Scientist: The target is a bacterial protein, the tyrosine specific protein phosphatases domain-containing protein, and we have a 76-residue minibinder to start from.
Target sequence: MRQKDAHSHTGQPIQVGPYTIYVAGAMHLDPDILSEFDVLIPLTEQLPPLGIGNFFLVLSAQLPDFGGVPDDWVEFLCGRVIPLLARCHQTGERVLCFCTAGHGRTGTLLASLIAILETEEETPDPIAAVRERHCHHAVETMAQAEGIFSLRGREVPSQYLNLR
Starting binder sequence: MSEEEKENEEIIEEIIEYLKKKFRPEYGKAKLWKFKNGKLIFEVIVEYDEKDNSIDFAATRIDSSDPKPRKFKIPL

The two are predicted to dock like this:
């Protein structure tokens, strides 16, 4: 009934700690929307058809569809994504993250960033936060939830134990 | 020099100027894409070389009949 996921048509700004990251559905991206962004984080292996002459700086992410997070997840987030977000915050450049189908991989990235960048006092449940800020269906599997809560040294709360 | 070869050299110069402005060592490793008429024509793999303090990149013309990477270093 209600709506539409905000990421389905244009880049939606999502706060993660002090930074803004934009999200959209890949099948709804077009050159006009993409021209507003400077860095792409694709979470799908297929890219949308893009009809522009601009360069895009792409930060590679290798998240499995069915699994949790890679062994180097902390190094990737802390060593690459967060420094990129901090730099873009200083320069006014914009980062767009997109996926084609599920909300699991995008949600996992966003919730992981929240888990690192926001304190437990500020944001006790990063999954609930990403579901409120981005999409009700964010984080689709138990393995994703485990990857997120392990960043804080916590077990997955009981409300998520029915994830696939 | 062919028209494609002239275009490739112009795109390489664009890549160098873009990376000087936008790439930072803390990114570590990244990709850069160039599109023309909705088609991916260049893919660039970029890496900071801590030993040489340089931006190293390999650029490949994807739509070429013989796509081979060409390698470059941009000293910082």
């Amino acid at each position: 009934m209600r709506q539409k996921d905000a990421h389905s048509h244009t880049g939606q700004p999502i706060q993660v700690g002090p930074y803004t990251i934009y999200v959209a559905g890949a099948m709804h991206l077009d050159p006009d929307i993409l021209s507003e962004f400077d860095v792409l984080i694709p979470l799908t292996e297929q890219l949308p058809p893009l009809g522009i002459g601009n360069f895009f700086l792409v930060l590679s992410a290798q998240l499995p569809d069915f699994g949790g997070v890679p062994d180097d997840w902390v190094e990737f987030l802390c060593g690459r994504v967060i420094p990129l977000l901090a730099r873009c915050h200083q320069t006014g450049e914009r980062v767009l993250c997109f996926c084609t189908a599920g909300h699991g991989r995008t949600g996992t990235l966003l919730a992981s960033l929240i888990a690192i960048l926001e304190t437990e006092e500020e944001t006790p449940d990063p999954i609930a936060a990403v579901r409120e800020r981005h999409c009700h269906h964010a984080v689709e599997t138990m393995a994703q939830a485990e990857g997120i809560f392990s960043l804080r040294g916590r077990e997955v709360p009981s409300q998520y134990l029915n994830l696939r | 020099m062919s028209e494609e070869e002239k275009e490739n050299e112009e795109i390489i110069e664009e890549i160098i100027e873009y990376l000087k402005k936008k790439f930072r060592p803390e990114y570590g490793k990244a990709k850069l894409w160039k599109f023309k008429n909705g088609k991916l024509i260049f893919e660039v793999i970029v890496e900071y070389d801590e030993k040489d303090n340089s931006i190293d990149f390999a650029a490949t013309r994807i739509d070429s009949s013989d796509p081979k990477p060409r390698k470059f270093k941009i000293p910082l």

Colleague: Everything I can say about binding, structures and outcomes alike, is computed: it comes from how a structure prediction model scores the interface, not from measurement.

Scientist: Take A30L first. Residue 30 is on the binder's first strand. What does the substitution do?

Colleague: The variant is predicted to bind far better. With Ala30, the model cannot settle on a trustworthy placement against the target, so there are no contacts to compare. With Leu30, the side chain lies against target Leu57, Val58 and Leu59. Probably the larger greasy side chain gives this hydrophobic stretch something to hold, where alanine offers little. Leu30 goes into the template.

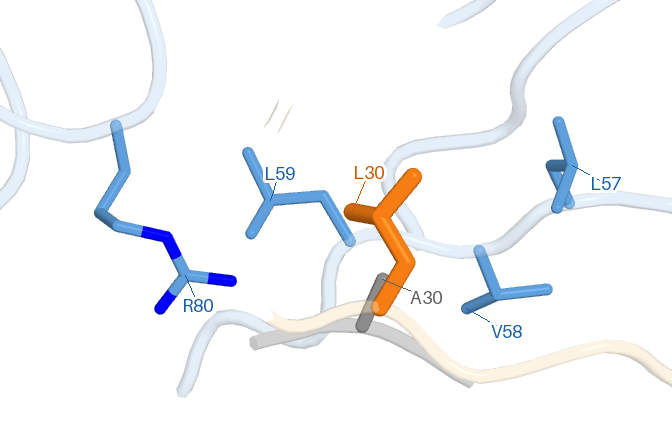
Close-up of A30L, with the old side chain gray, the new one orange and target residues Leu57, Val58, Leu59 and Arg80 blue. Each close-up shows one of several predicted models, with close polar atoms joined by dashes; the text counts only contacts that most of the models share.

Scientist: Now L19F, on the binder's first helix. Does a larger hydrophobic residue change anything there?

Colleague: It is expected to reduce affinity sharply. Leu19 has only a slight contact with target Leu57, yet with Phe19 the confident placement is gone. So small a contact doesn't explain so large a loss. The bulkier ring may fit poorly where leucine sits, but that is a guess. The template keeps Leu19.

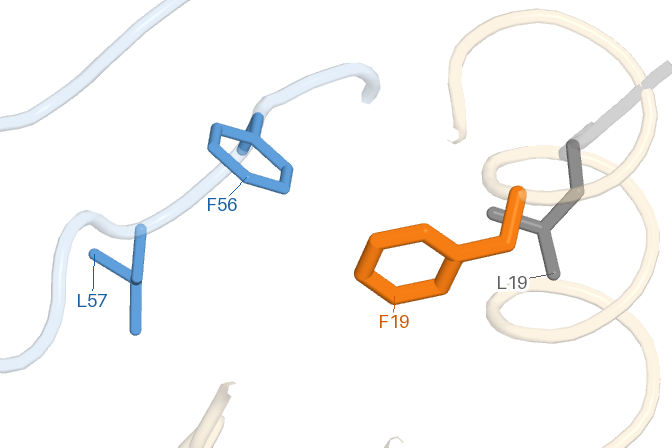
Close-up of L19F, with target residues Phe56 and Leu57.

Scientist: On the same helix, I15V trims a side chain slightly. How does that variant do?

Colleague: Predicted affinity decreases. Both Ile15 and Val15 rest on target Phe55, and the variant even gains a salt bridge between binder Glu26 and target Arg87. The likely cost is that valine, being smaller, covers Phe55 less well. Ile15 stays.

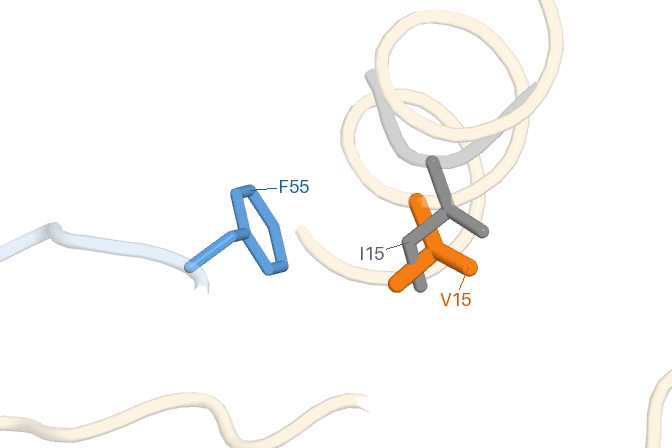
Close-up of I15V, with target residue Phe55.

Scientist: What about W33F, one aromatic for another on the first strand?

Colleague: That is predicted to be harmful. Trp33 packs against target Pro42, Leu47, Leu50 and Val58, and its backbone pairs with that of Phe56. Phe33 keeps the backbone pairing but reaches only Leu47 and Val58. A new salt bridge from binder Arg24 to target Glu93 doesn't make up for it. The smaller ring presumably fills less of this hydrophobic pocket, so the template retains Trp33.

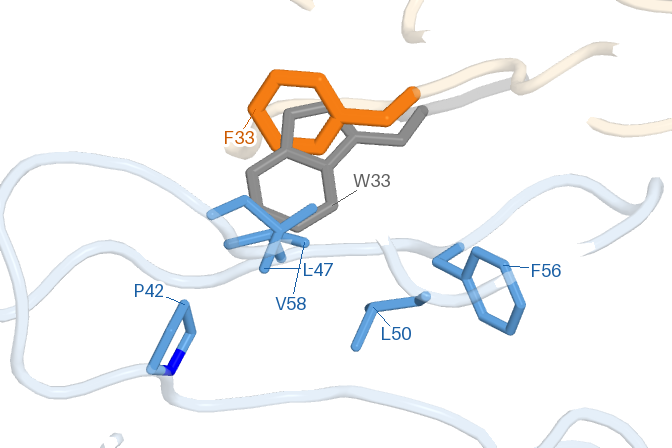
Close-up of W33F, with target residues Pro42, Leu47, Leu50, Phe56 and Val58.

Scientist: Two residues along the strand, F35L swaps an aromatic side chain for an aliphatic one. Any effect?

Colleague: It looks harmless, with predicted affinity about level. Either side chain packs on target Leu50 and Phe56. The backbone hydrogen bond to Asn54 survives, while the one to Gly53 is no longer seen. The ring itself seems to matter little here. With no gain, Phe35 remains in the template.

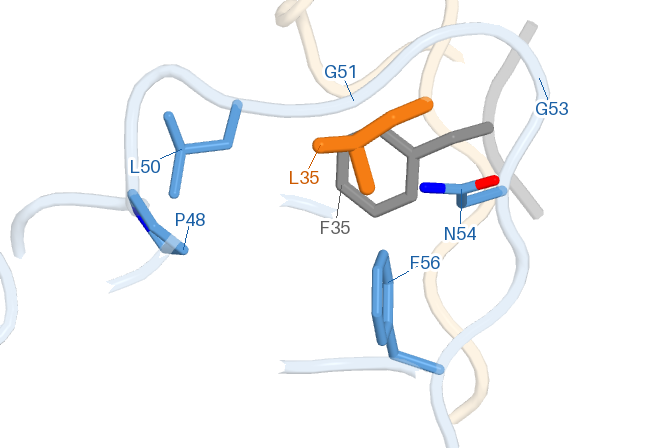
Close-up of F35L, with target residues Pro48, Leu50, Gly51, Gly53, Asn54 and Phe56.

Scientist: Y27Q is in the loop before the strand. What happens when tyrosine becomes glutamine?

Colleague: The variant is predicted to bind far worse. Tyr27 packs on target Leu84 and Arg87 and hydrogen-bonds to Glu93. With Gln27 the model has no placement it trusts. Glutamine is polar too, so the missing aromatic ring is the likelier problem. Tyr27 stays.

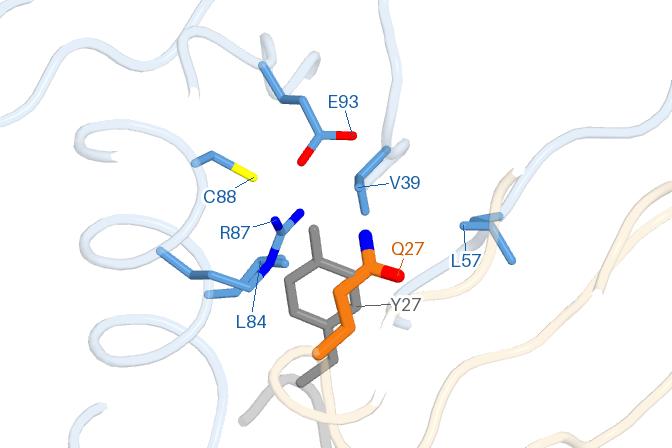
Close-up of Y27Q, with target residues Val39, Leu57, Leu84, Arg87, Cys88 and Glu93.

Scientist: Back to position 30, now leucine. How does L30H fare?

Colleague: Badly: a large drop in affinity is expected. Leu30 covers target Leu57, Val58 and Leu59, and with His30 the confident placement disappears. A polar ring is probably a poor match for such a greasy surface. Leu30 is kept.

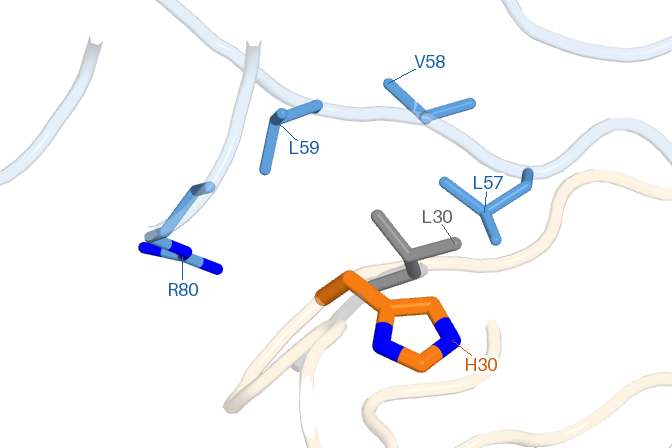
Close-up of L30H, with target residues Leu57, Val58, Leu59 and Arg80.

Scientist: K34H also brings in a histidine, on the same strand. Is it any different?

Colleague: Yes, this one is expected to enhance affinity. Lys34 packs on target Phe55, and its side chain hydrogen-bonds to the backbone of Gly53. His34 packs on both Phe55 and Gly53, and its side chain bonds to the backbone of Asn54 instead. An aromatic yet polar residue plausibly suits a spot offering both a ring and exposed backbone. Salt bridges also appear from binder Arg24 to target Glu93 and from binder Glu26 to target Arg87, so the gain may not be the histidine's alone. His34 joins Leu30 in the template.

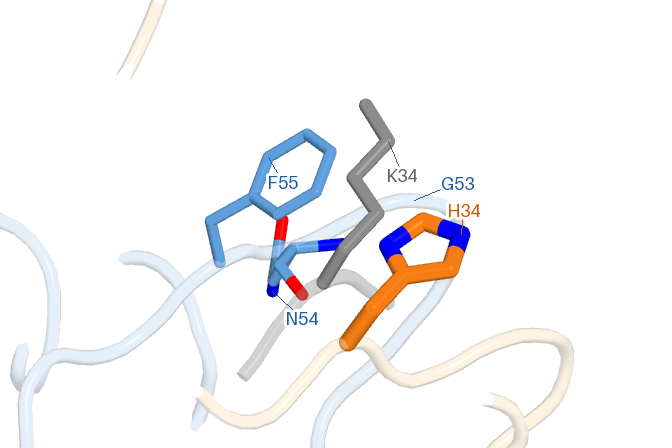
Close-up of K34H, with target residues Gly53, Asn54 and Phe55.

Scientist: With both of those in place, what does K31I do on the strand?

Colleague: Very little; predicted affinity is essentially unchanged. Residue 31 pairs with target Val58 through its backbone, and that pairing is the same with lysine or isoleucine. The side chain seems to count for little, so Lys31 stays.

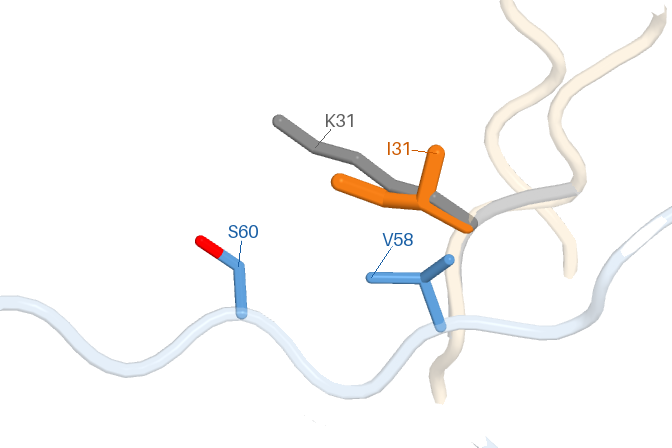
Close-up of K31I, with target residues Val58 and Ser60.

Scientist: Y18W returns to the first helix. Does a larger aromatic help or hurt?

Colleague: It hurts, according to the prediction. Tyr18 and Trp18 both pack on target Phe55 and Leu57, so the direct contacts don't show why. Elsewhere, the salt bridge between binder Glu26 and target Arg87 is lost, which may contribute. The template holds on to Tyr18.

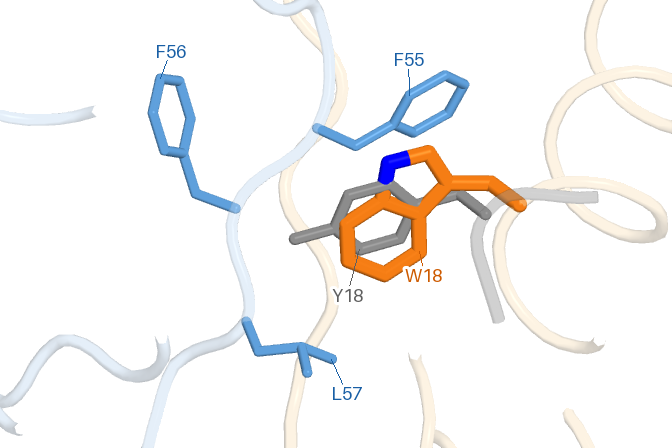
Close-up of Y18W, with target residues Phe55, Phe56 and Leu57.

Scientist: And F23V, in the loop after that helix?

Colleague: Predicted affinity decreases greatly. Yet Phe23 makes only a marginal contact with target Leu57, and Val23 does the same. The one visible loss is that binder Tyr27 no longer packs on Leu57, which hardly accounts for a drop this size. Phe23 stays, with the reason open.

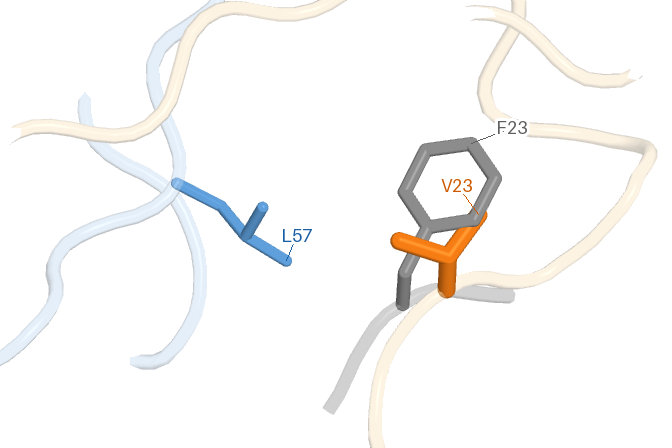
Close-up of F23V, with target residue Leu57.

Scientist: Position 30 again: L30E puts a negative charge there. What is the result?

Colleague: It is predicted to be very harmful. Leucine's contacts with target Leu57, Val58 and Leu59 give way to a model with no dependable placement. Burying a charge against hydrophobic residues is costly, which probably explains it. Leu30 remains.

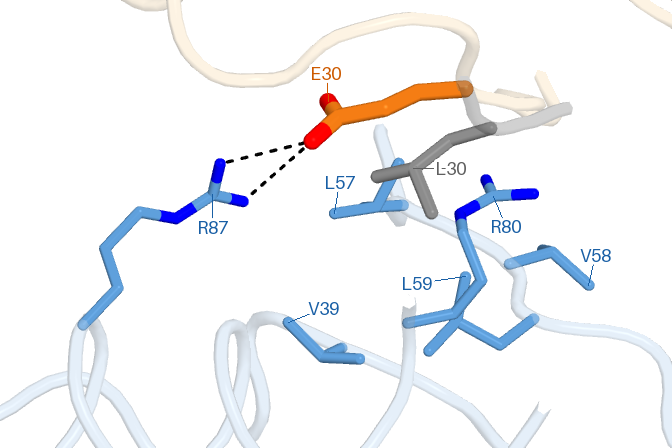
Close-up of L30E, with target residues Val39, Leu57, Val58, Leu59, Arg80 and Arg87.

Scientist: Y18N swaps the helix tyrosine for something small and polar. How does it compare?

Colleague: This variant is predicted to bind worse. Asn18 still touches target Phe55 but loses Leu57, which Tyr18 also covers. A short polar side chain likely offers too little hydrophobic surface. Tyr18 is retained.

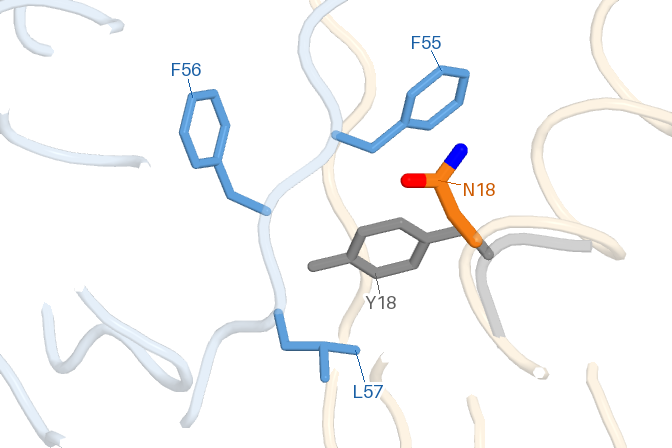
Close-up of Y18N, with target residues Phe55, Phe56 and Leu57.

Scientist: L30Q is polar but uncharged. Does that make a difference at position 30?

Colleague: Not a useful one, since affinity is again expected to fall steeply. As with histidine and glutamate, the confident placement is lost, along with leucine's packing on target Leu57, Val58 and Leu59. Polarity alone, without a full charge, appears to be enough to spoil this spot. The template is unchanged.

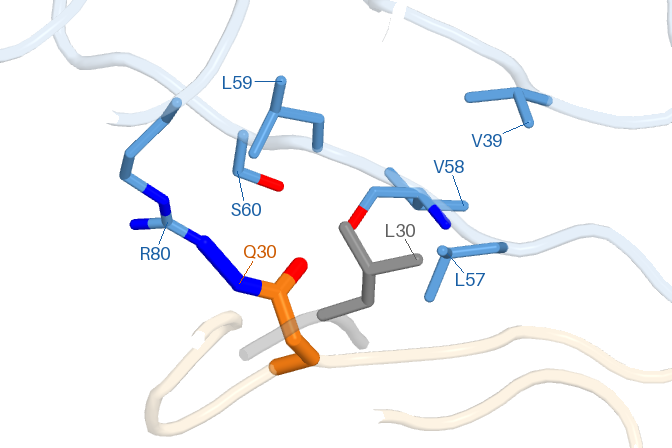
Close-up of L30Q, with target residues Val39, Leu57, Val58, Leu59, Ser60 and Arg80.

Scientist: F35S replaces a large aromatic with a small polar residue on the strand. What is predicted?

Colleague: A large improvement in binding. Phe35 packs on target Leu47, Leu50 and Phe56. Ser35 keeps only Leu50, but its side chain gains a hydrogen bond to the backbone of Gly51, and the backbone pairing with Gly53 and Asn54 holds. A small side chain that can hydrogen-bond seems to suit this stretch. Contacts shift elsewhere too: binder Phe23 now packs on Leu57, and the backbone of binder Tyr27 bonds to target Arg80. Ser35 enters the template beside Leu30 and His34.

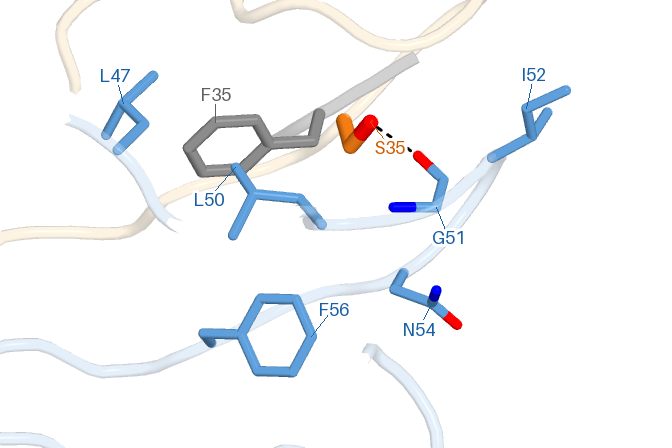
Close-up of F35S, with target residues Leu47, Leu50, Gly51, Ile52, Asn54 and Phe56.

Scientist: Then S35Y, from that template: an aromatic again, but with a hydroxyl. Which way does it go?

Colleague: Predicted affinity decreases. Tyr35 recovers packing on target Leu47 and Phe56 and keeps Leu50 and the backbone pairing, but the side-chain bond to Gly51 is gone. So is the salt bridge between binder Glu26 and target Arg87. Extra hydrophobic contact evidently doesn't compensate, perhaps because tyrosine is too large to sit as serine does. Ser35 stays.

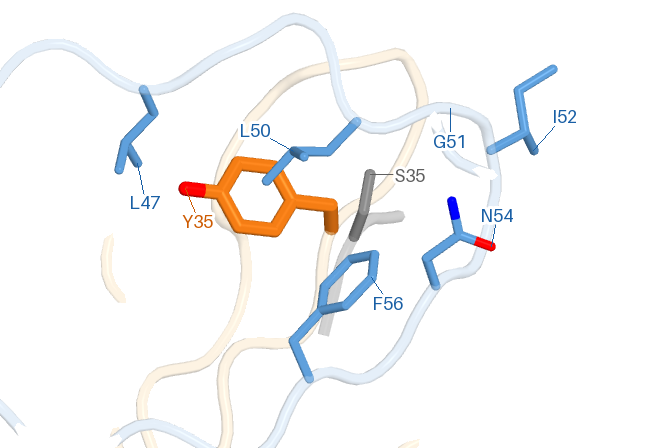
Close-up of S35Y, with target residues Leu47, Leu50, Gly51, Ile52, Asn54 and Phe56.

Scientist: So which design comes out best?

Colleague: The one carrying A30L, K34H and F35S, predicted to bind far better than the start and with a confident modelled interface.
Best binder sequence: MSEEEKENEEIIEEIIEYLKKKFRPEYGKLKLWHSKNGKLIFEVIVEYDEKDNSIDFAATRIDSSDPKPRKFKIPL

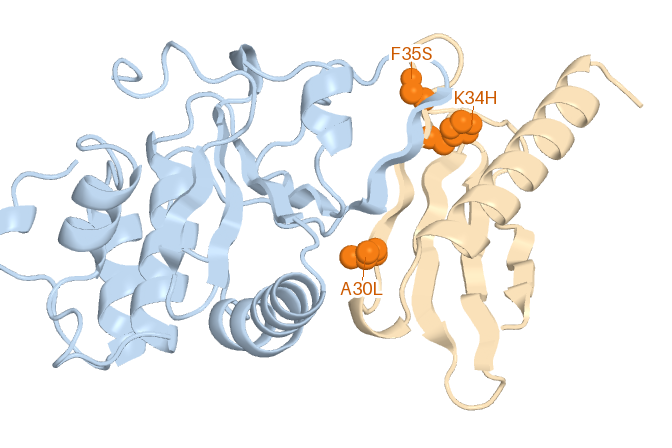
The whole final complex, with the target pale blue, the binder pale orange and the side chains that differ from the start shown as orange spheres.

Scientist: What does this target want from a binder?

Colleague: The predictions favor a strand laid along target residues 53 to 58, with a different demand at each position. Position 30 needs a sizeable hydrophobic residue against Leu57, Val58 and Leu59; alanine, histidine, glutamate and glutamine all leave the model without a confident placement. Position 33 favors tryptophan, whose broad ring fills the pocket around Pro42, Leu47, Leu50 and Val58 better than phenylalanine. Position 34 favors histidine over lysine, beside Phe55 and the backbone of Asn54. Position 35 favors small, polar serine near Gly51 over phenylalanine or tyrosine; leucine only matched phenylalanine. Position 31 tolerates either lysine or isoleucine, since its backbone does the work.

Scientist: And away from the strand?

Colleague: Keep Tyr27, which meets Leu84 and Glu93, and avoid glutamine there. On the helix, Ile15 and Tyr18 cover Phe55, and the predictions favor both over the alternatives tried: valine at 15, tryptophan or asparagine at 18. Leu19 and Phe23 are best left alone too, though their contacts don't say why. Glu26 and Arg24 can form salt bridges with Arg87 and Glu93, but no substitution tests either directly, so their worth is unsettled.